A site that mixes aromatic rings with lysines poses a chemical problem: a binder must cover flat, largely nonpolar surfaces while accommodating positive charge beside them. Here such a site, formed mostly by loops, lay on an MmcQ/YjbR family DNA-binding protein from unclassified Adlercreutzia, and the binder was a helical miniprotein of 65 residues. All structures and binding effects described are predictions, and nothing was measured.

Target sequence: MSAVSSVSDVSDMNGQQESLRDQVFDVAESRYGAKLVRKWPDKNPGYVVLIHPVSRKWFGLVADIPGRYIGLDNIEKLDILNVKADPLLVSSLLHEEGYHPAWHMNKEHWVTIRLDGSVSFEQIEGLLDMSFTLVG

Starting binder: SLEGMSLEEKKDYFYQKIISIDSAIQDLEDAKDDTSDELAKELASAEIAQLSELKAKIQKWLKEN

Predicted structure:
Amino acid sequence: MSAVSSVSDVSDMNGQQESLRDQVFDVAESRYGAKLVRKWPDKNPGYVVLIHPVSRKWFGLVADIPGRYIGLDNIEKLDILNVKADPLLVSSLLHEEGYHPAWHMNKEHWVTIRLDGSVSFEQIEGLLDMSFTLVG
Amino acid sequence: SLEGMSLEEKKDYFYQKIISIDSAIQDLEDAKDDTSDELAKELASAEIAQLSELKAKIQKWLKEN
Repeated sequence: MSAVSSVSDVSDMNGQQESLRDQVFDVAESRYGAKLVRKWPDKNPGYVVLIHPVSRKWFGLVADIPGRYIGLDNIEKLDILNVKADPLLVSSLLHEEGYHPAWHMNKEHWVTIRLDGSVSFEQIEGLLDMSFTLVG
Repeated sequence: SLEGMSLEEKKDYFYQKIISIDSAIQDLEDAKDDTSDELAKELASAEIAQLSELKAKIQKWLKEN
């Protein structure tokens, strides 16, 4: 198996439940027809860029990172999702649980969302949809 | 901050740098597509070329180490 290791062990408390990262991949592919690209496969095979099928612009980045990369020194590793958003929305979200200054991407126009249950999947879907629309 | 790093720490730093470079290049390419200002396009293209050259040097170093 060379392409994708999409099965997540994050759900082992719940048995058969898919991880939030897998749910994001499913929505991105099924709803948006996004191209999912492992852009840095040698060192960071878990990092996946979500690419708009028409504009070819990035509208998401899913990654499994050490918590210290976003200032969470007490978390060894977690899944995150970066999405593009209007700067006022970015500024507003940073006051809420589960949102952090964008990891690697422009912090004025992107925000990092923890994929650990702190943000409901309904809200994640809404932000993913807004990001997709912004880059289209 | 590179001084005093182990080889593996330097590799990790450079892999992270590549991610930042790729994101910055994408932002510049998007800006080129979104503008009709030819000078702005030329400046963005020059910055993309500089970032691409830096990325290539980092990739060469990583391949050699």

The binder's first helix formed the interface. Its I19 lay against target W40, Y47 and H104, Q16 and S20 hydrogen-bonded to target H104, and D12 and D34 paired with target K43 and K57. Every change was made in the binder, and each mutant was compared with the working design, the best up to that point.

## Mutant 1

D12T with I18Y ranked far worse, and no reliable binding mode emerged. Threonine removed the charge that paired with target K43, while tyrosine added bulk where I18 had only grazed target W40. Either could have been responsible.

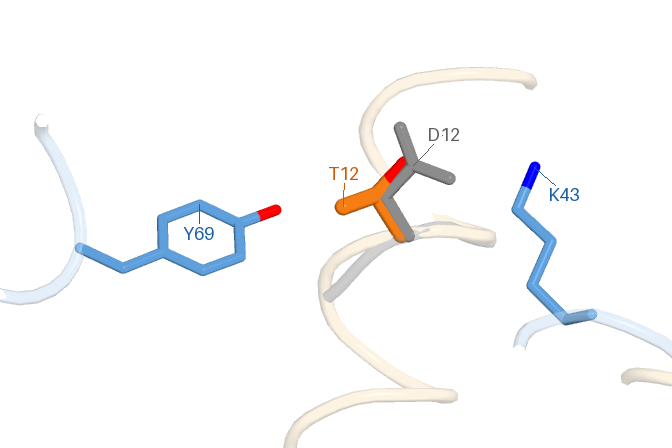
D12T near target K43 and Y69, overlaid on the earlier pose, with the old side chain gray, the new one orange and target residues blue. Only one of the repeated predictions is pictured each time, with dashes for its possible hydrogen bonds; the text goes by what most predictions agree on, which may be fewer bonds.

## Mutant 2

L7P with Q26E ranked better and became the working design. Position 7 made no lasting target contact. Q26 had hydrogen-bonded to target W58; E26 stayed against that residue and bonded to its backbone. Binder D30 also gained salt bridges to target K57 and K84. A carboxylate plausibly suits this lysine-rich region, though Q26E was not tested alone.

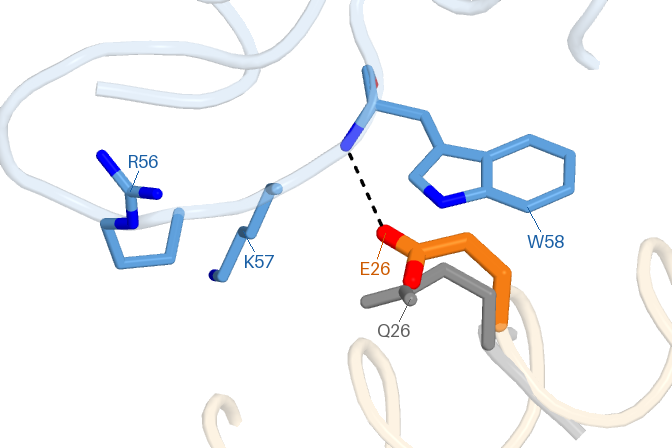
Q26E with target R56, K57 and W58.

## Mutant 3

Q16H with D30Y was strongly disfavored by the calculation, which found no dependable pose. Q16 had touched target Y69 and hydrogen-bonded to H104, and D30 had paired with target lysines. Rigid rings may have fitted poorly in place of either polar group.

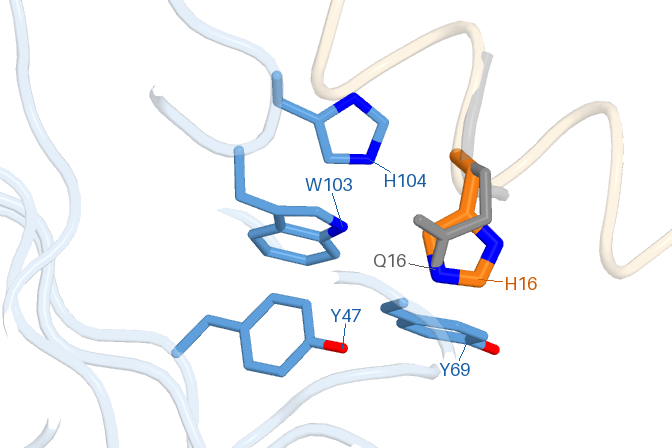
Q16H with target Y47, Y69, W103 and H104.

## Mutant 4

D12L and D27Q together ranked much worse, leaving the binder's placement uncertain. D12 had paired with target K43, and D27 had hydrogen-bonded to target N106. Both lost their charge, so the effects could not be separated.

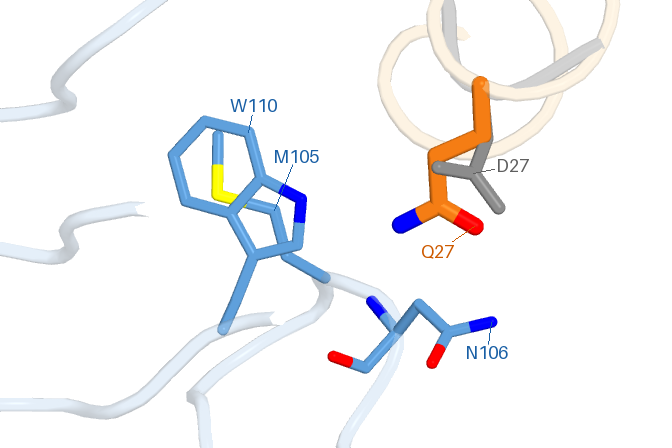
D27Q overlaid on the earlier pose, with target M105, N106 and W110.

## Mutant 5

With I19F and D34Q, the ranking fell sharply and no convincing complex formed. Phenylalanine may have fitted poorly among target W40, Y47 and H104, where I19 had sat. Glutamine also could not retain the salt bridge from D34 to target K57.

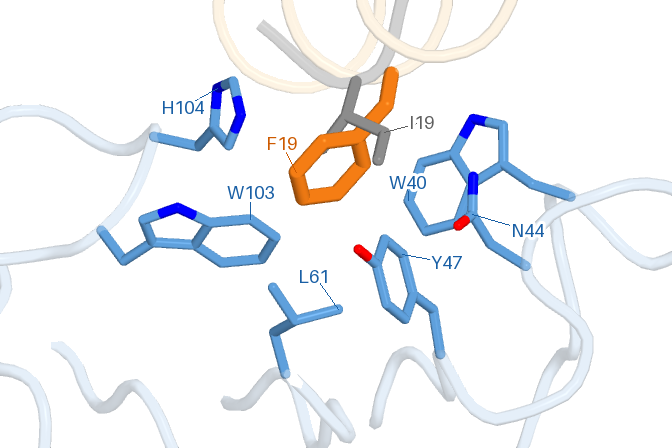
I19F with target W40, N44, Y47, L61, W103 and H104.

## Mutant 6

S23V with D30N made the modelled interaction much stronger, and both changes were carried forward. S23 had touched target M105, whereas V23 reached H104 as well, probably giving better nonpolar coverage. N30 remained against target K57 without the former salt bridges. An unfavorable approach of binder K55 to target K39 also disappeared.

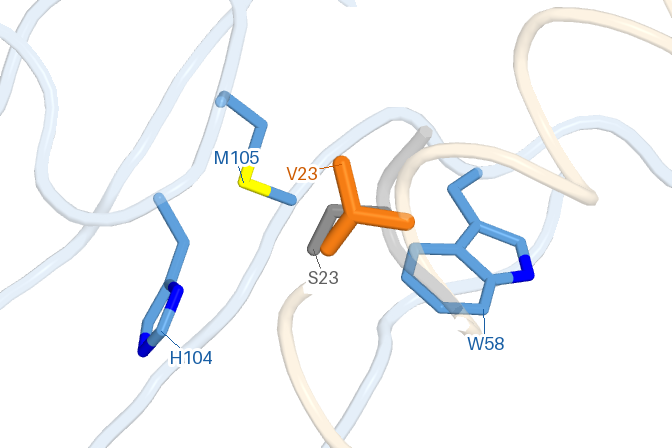
S23V with target W58, H104 and M105.

## Mutant 7

I19T with E26F ranked far worse and gave no trustworthy pose. Threonine offered less nonpolar surface to target W40, Y47 and H104, and phenylalanine could not hydrogen-bond to the backbone of target W58.

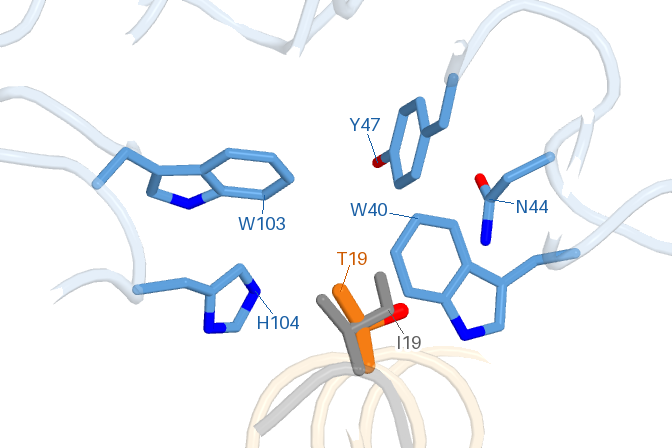
I19T with target W40, N44, Y47, W103 and H104.

## Mutant 8

D12E with Y15H left the ranking essentially unchanged and was not kept. D12 had by then lost steady contact with the target. The longer E12 formed a salt bridge to target K43 and a hydrogen bond to Y69, while H15 lay against K43 as tyrosine had. The added bonds brought no net predicted gain.

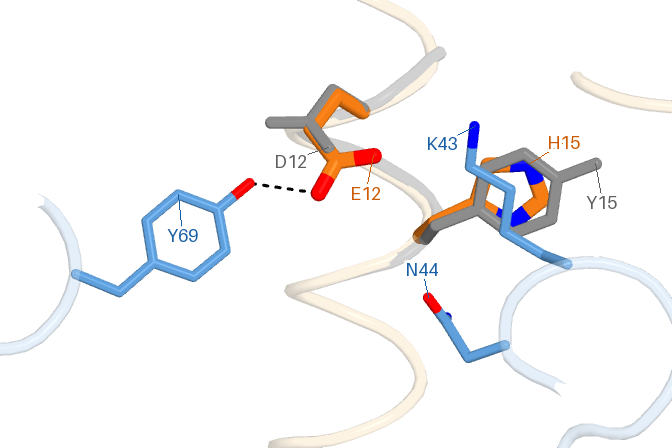
D12E and Y15H with target K43, N44 and Y69.

## Mutant 9

The calculation strongly disfavored Y15D with V23T. D15 still touched target K43, but formed no salt bridge and had no ring to lay along the lysine. T23 contacted target W58 and M105 instead of H104 and M105. Its hydroxyl, replacing a methyl group, may have suited this nonpolar patch poorly.

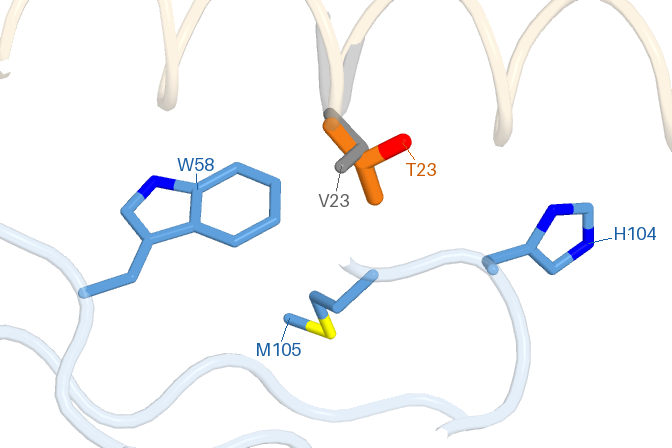
V23T with target W58, H104 and M105.

## Mutant 10

V23T with E26D made the modelled interaction much weaker. T23 again traded target H104 for W58. D26, one methylene shorter than glutamate, still touched target W58 but lost the backbone hydrogen bond, suggesting insufficient reach.

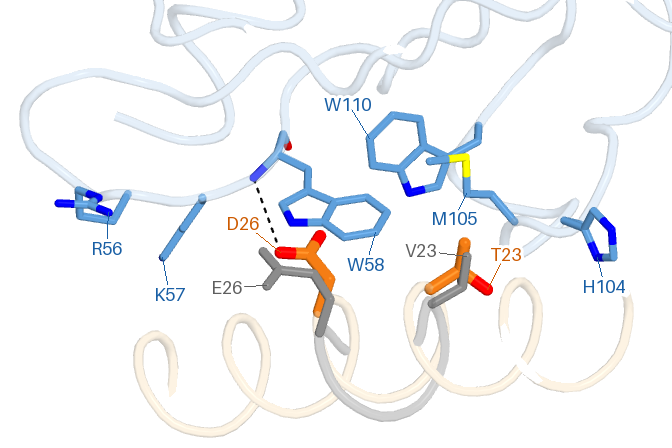
V23T and E26D with target R56, K57, W58, H104, M105 and W110.

## Mutant 11

L39E with E53K was favored by the calculation and became the working design. Both positions lay on the binder's second helix, without persistent target contact before or after. Binder E26 gained a further hydrogen bond to target W58, but the contacts did not reveal how these changes helped.

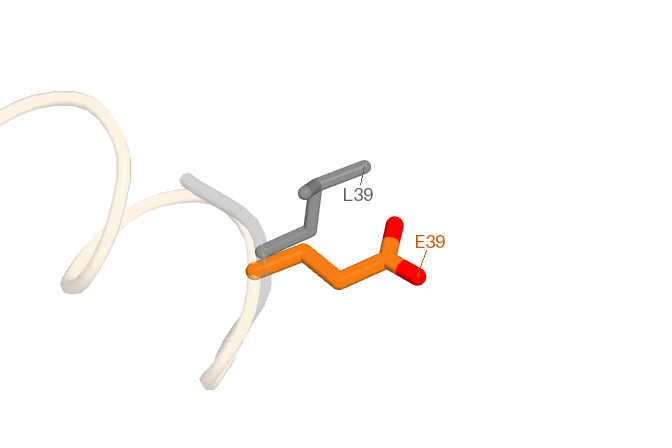
L39E, with no target residue close enough to be drawn.

## Mutant 12

I19Y with E26R ranked far worse, and the binder could not be placed with confidence. Tyrosine enlarged the side chain facing target W40, Y47 and H104. Arginine replaced the carboxylate bonded to target W58 with a positive charge, which nearby R56 and K57 may have repelled.

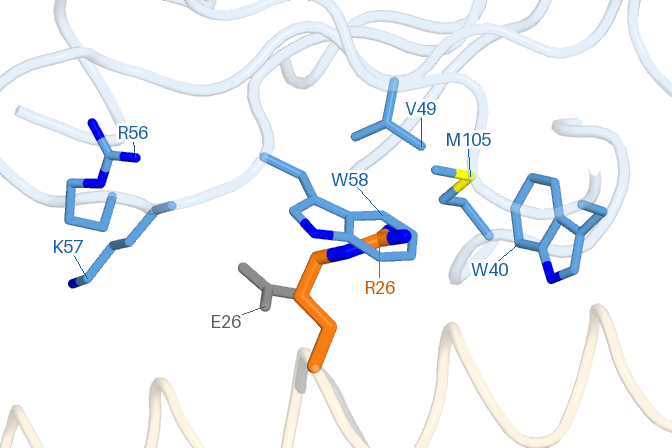
E26R overlaid on the earlier pose, with target W40, V49, R56, K57, W58 and M105.

## Mutant 13

For S20R with V23S, the modelled interaction became far weaker. R20 touched target H104 but lacked serine's hydrogen bond. S23 only brushed target W58, H104 and M105, whereas valine had rested against M105. Binder D34 also lost its salt bridge to target K57, although D33 gained one.

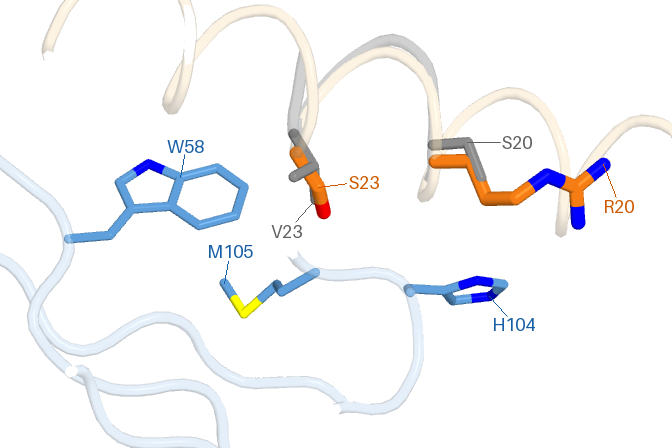
V23S and S20R with target W58, H104 and M105.

## Mutant 14

I19Y with N30Q ranked worse. Y19 kept isoleucine's partners and also reached target W103, and Q30 added hydrogen bonds to target K84 and the W58 backbone. However, binder Q16 no longer rested against target Y69 and H104, and S20 lost its bond to H104. The larger residues may have shifted the helix.

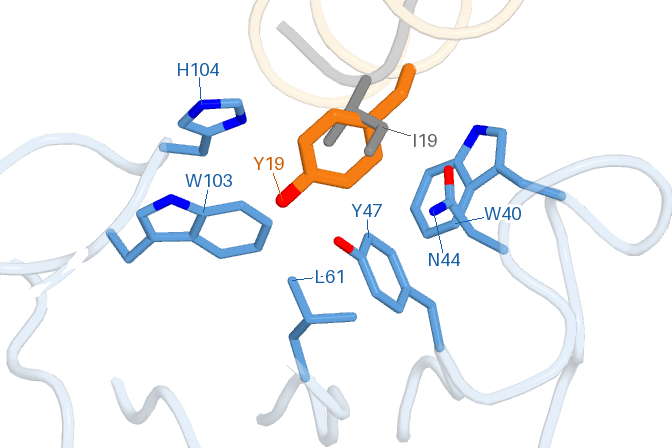
I19Y with target W40, N44, Y47, L61, W103 and H104.

## Mutant 15

I18P with E26D was disfavored by the calculation. P18 skimmed target W40 as isoleucine had, though proline can distort a helix. D26 lost its hydrogen bonds to target W58. New contacts from binder D12 to target R68 and Y69 evidently did not compensate.

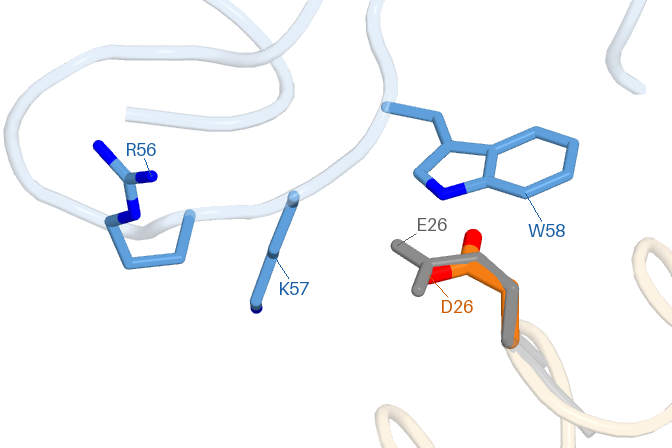
E26D with target R56, K57 and W58.

## Mutant 16

I18M with V23F ranked much worse. M18 made no stable target contact, while F23 extended beyond target M105 to W40, W58, L61 and H104. Binder D22 no longer lay against W40, and E26 lost a hydrogen bond to W58, suggesting that the ring crowded its neighbors.

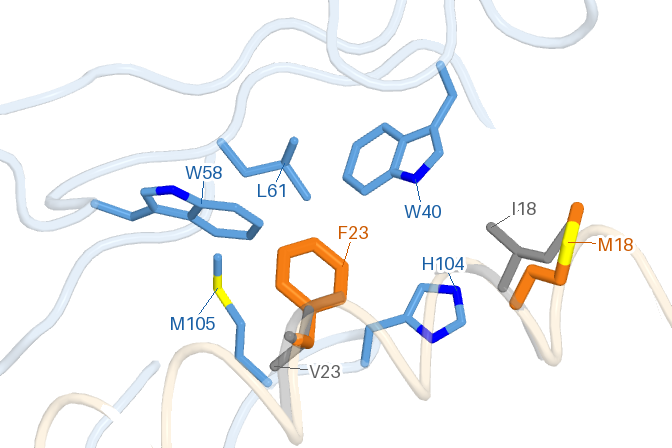
V23F and I18M with target W40, W58, L61, H104 and M105.

## Mutant 17

E26D with E39L considerably weakened the modelled interaction. D26 kept a hydrogen bond to target W58, but once more missed the backbone. Restoring leucine at binder position 39 created no target contact, so any contribution from it remained unexplained.

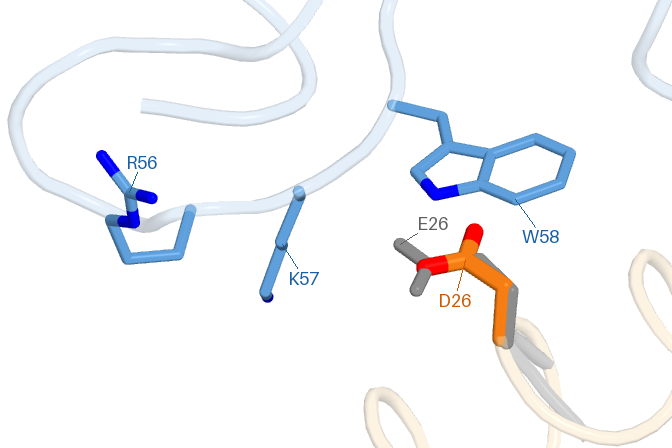
E26D with target R56, K57 and W58.

## Mutant 18

E3S with Y15H ranked about level with the working design and was not adopted. Position 3, in a binder loop, did not engage the target. H15 again preserved tyrosine's contact with target K43, suggesting that either ring could serve.

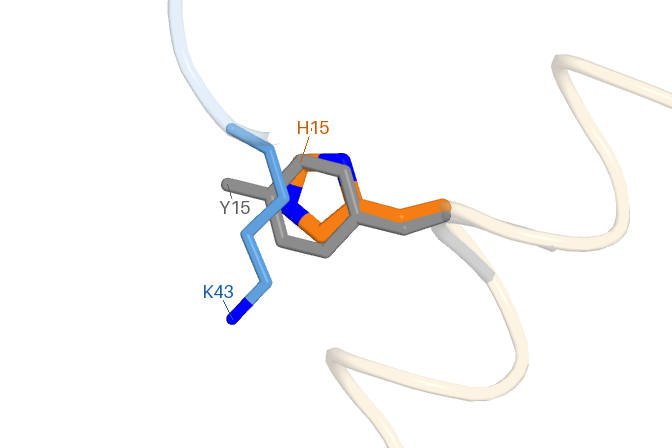
Y15H with target K43.

## Design requirements

Mutant 11 was the best design overall, carrying L7P, S23V, Q26E, D30N, L39E and E53K. It ranked far better than the start, and its interface was predicted with confidence.

Final binder: SLEGMSPEEKKDYFYQKIISIDVAIEDLENAKDDTSDEEAKELASAEIAQLSKLKAKIQKWLKEN

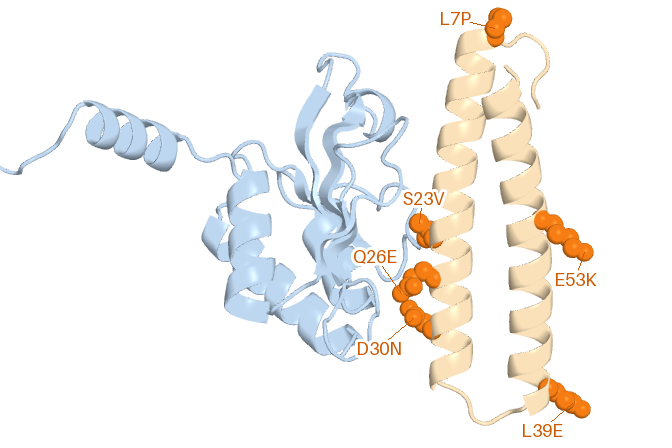
The final complex, with the target pale blue, the binder pale orange and side chains that differ from the start as orange spheres.

The predictions favored a helix with compact, branched nonpolar residues at its center: I19 against target W40, Y47 and H104, and V23 against M105. They also favored glutamate at binder position 26, long enough to hydrogen-bond to the backbone of target W58. Every mutant with a larger or more polar residue than these at 19 or 23, or with aspartate, phenylalanine or arginine at 26, ranked worse. Changes always came in pairs, so these individual preferences remained inferences.

Around that center, the favored design held target H104 with Q16 and S20, W40 with D22, and K57 with N30 and D34. Tyrosine or histidine at position 15 served against target K43. Salt bridges from binder positions 12 and 30 were dispensable in the final design. The predictions argued against adding bulk merely to gain contacts, particularly where hydrogen bonds to target H104 or W58 were lost in exchange.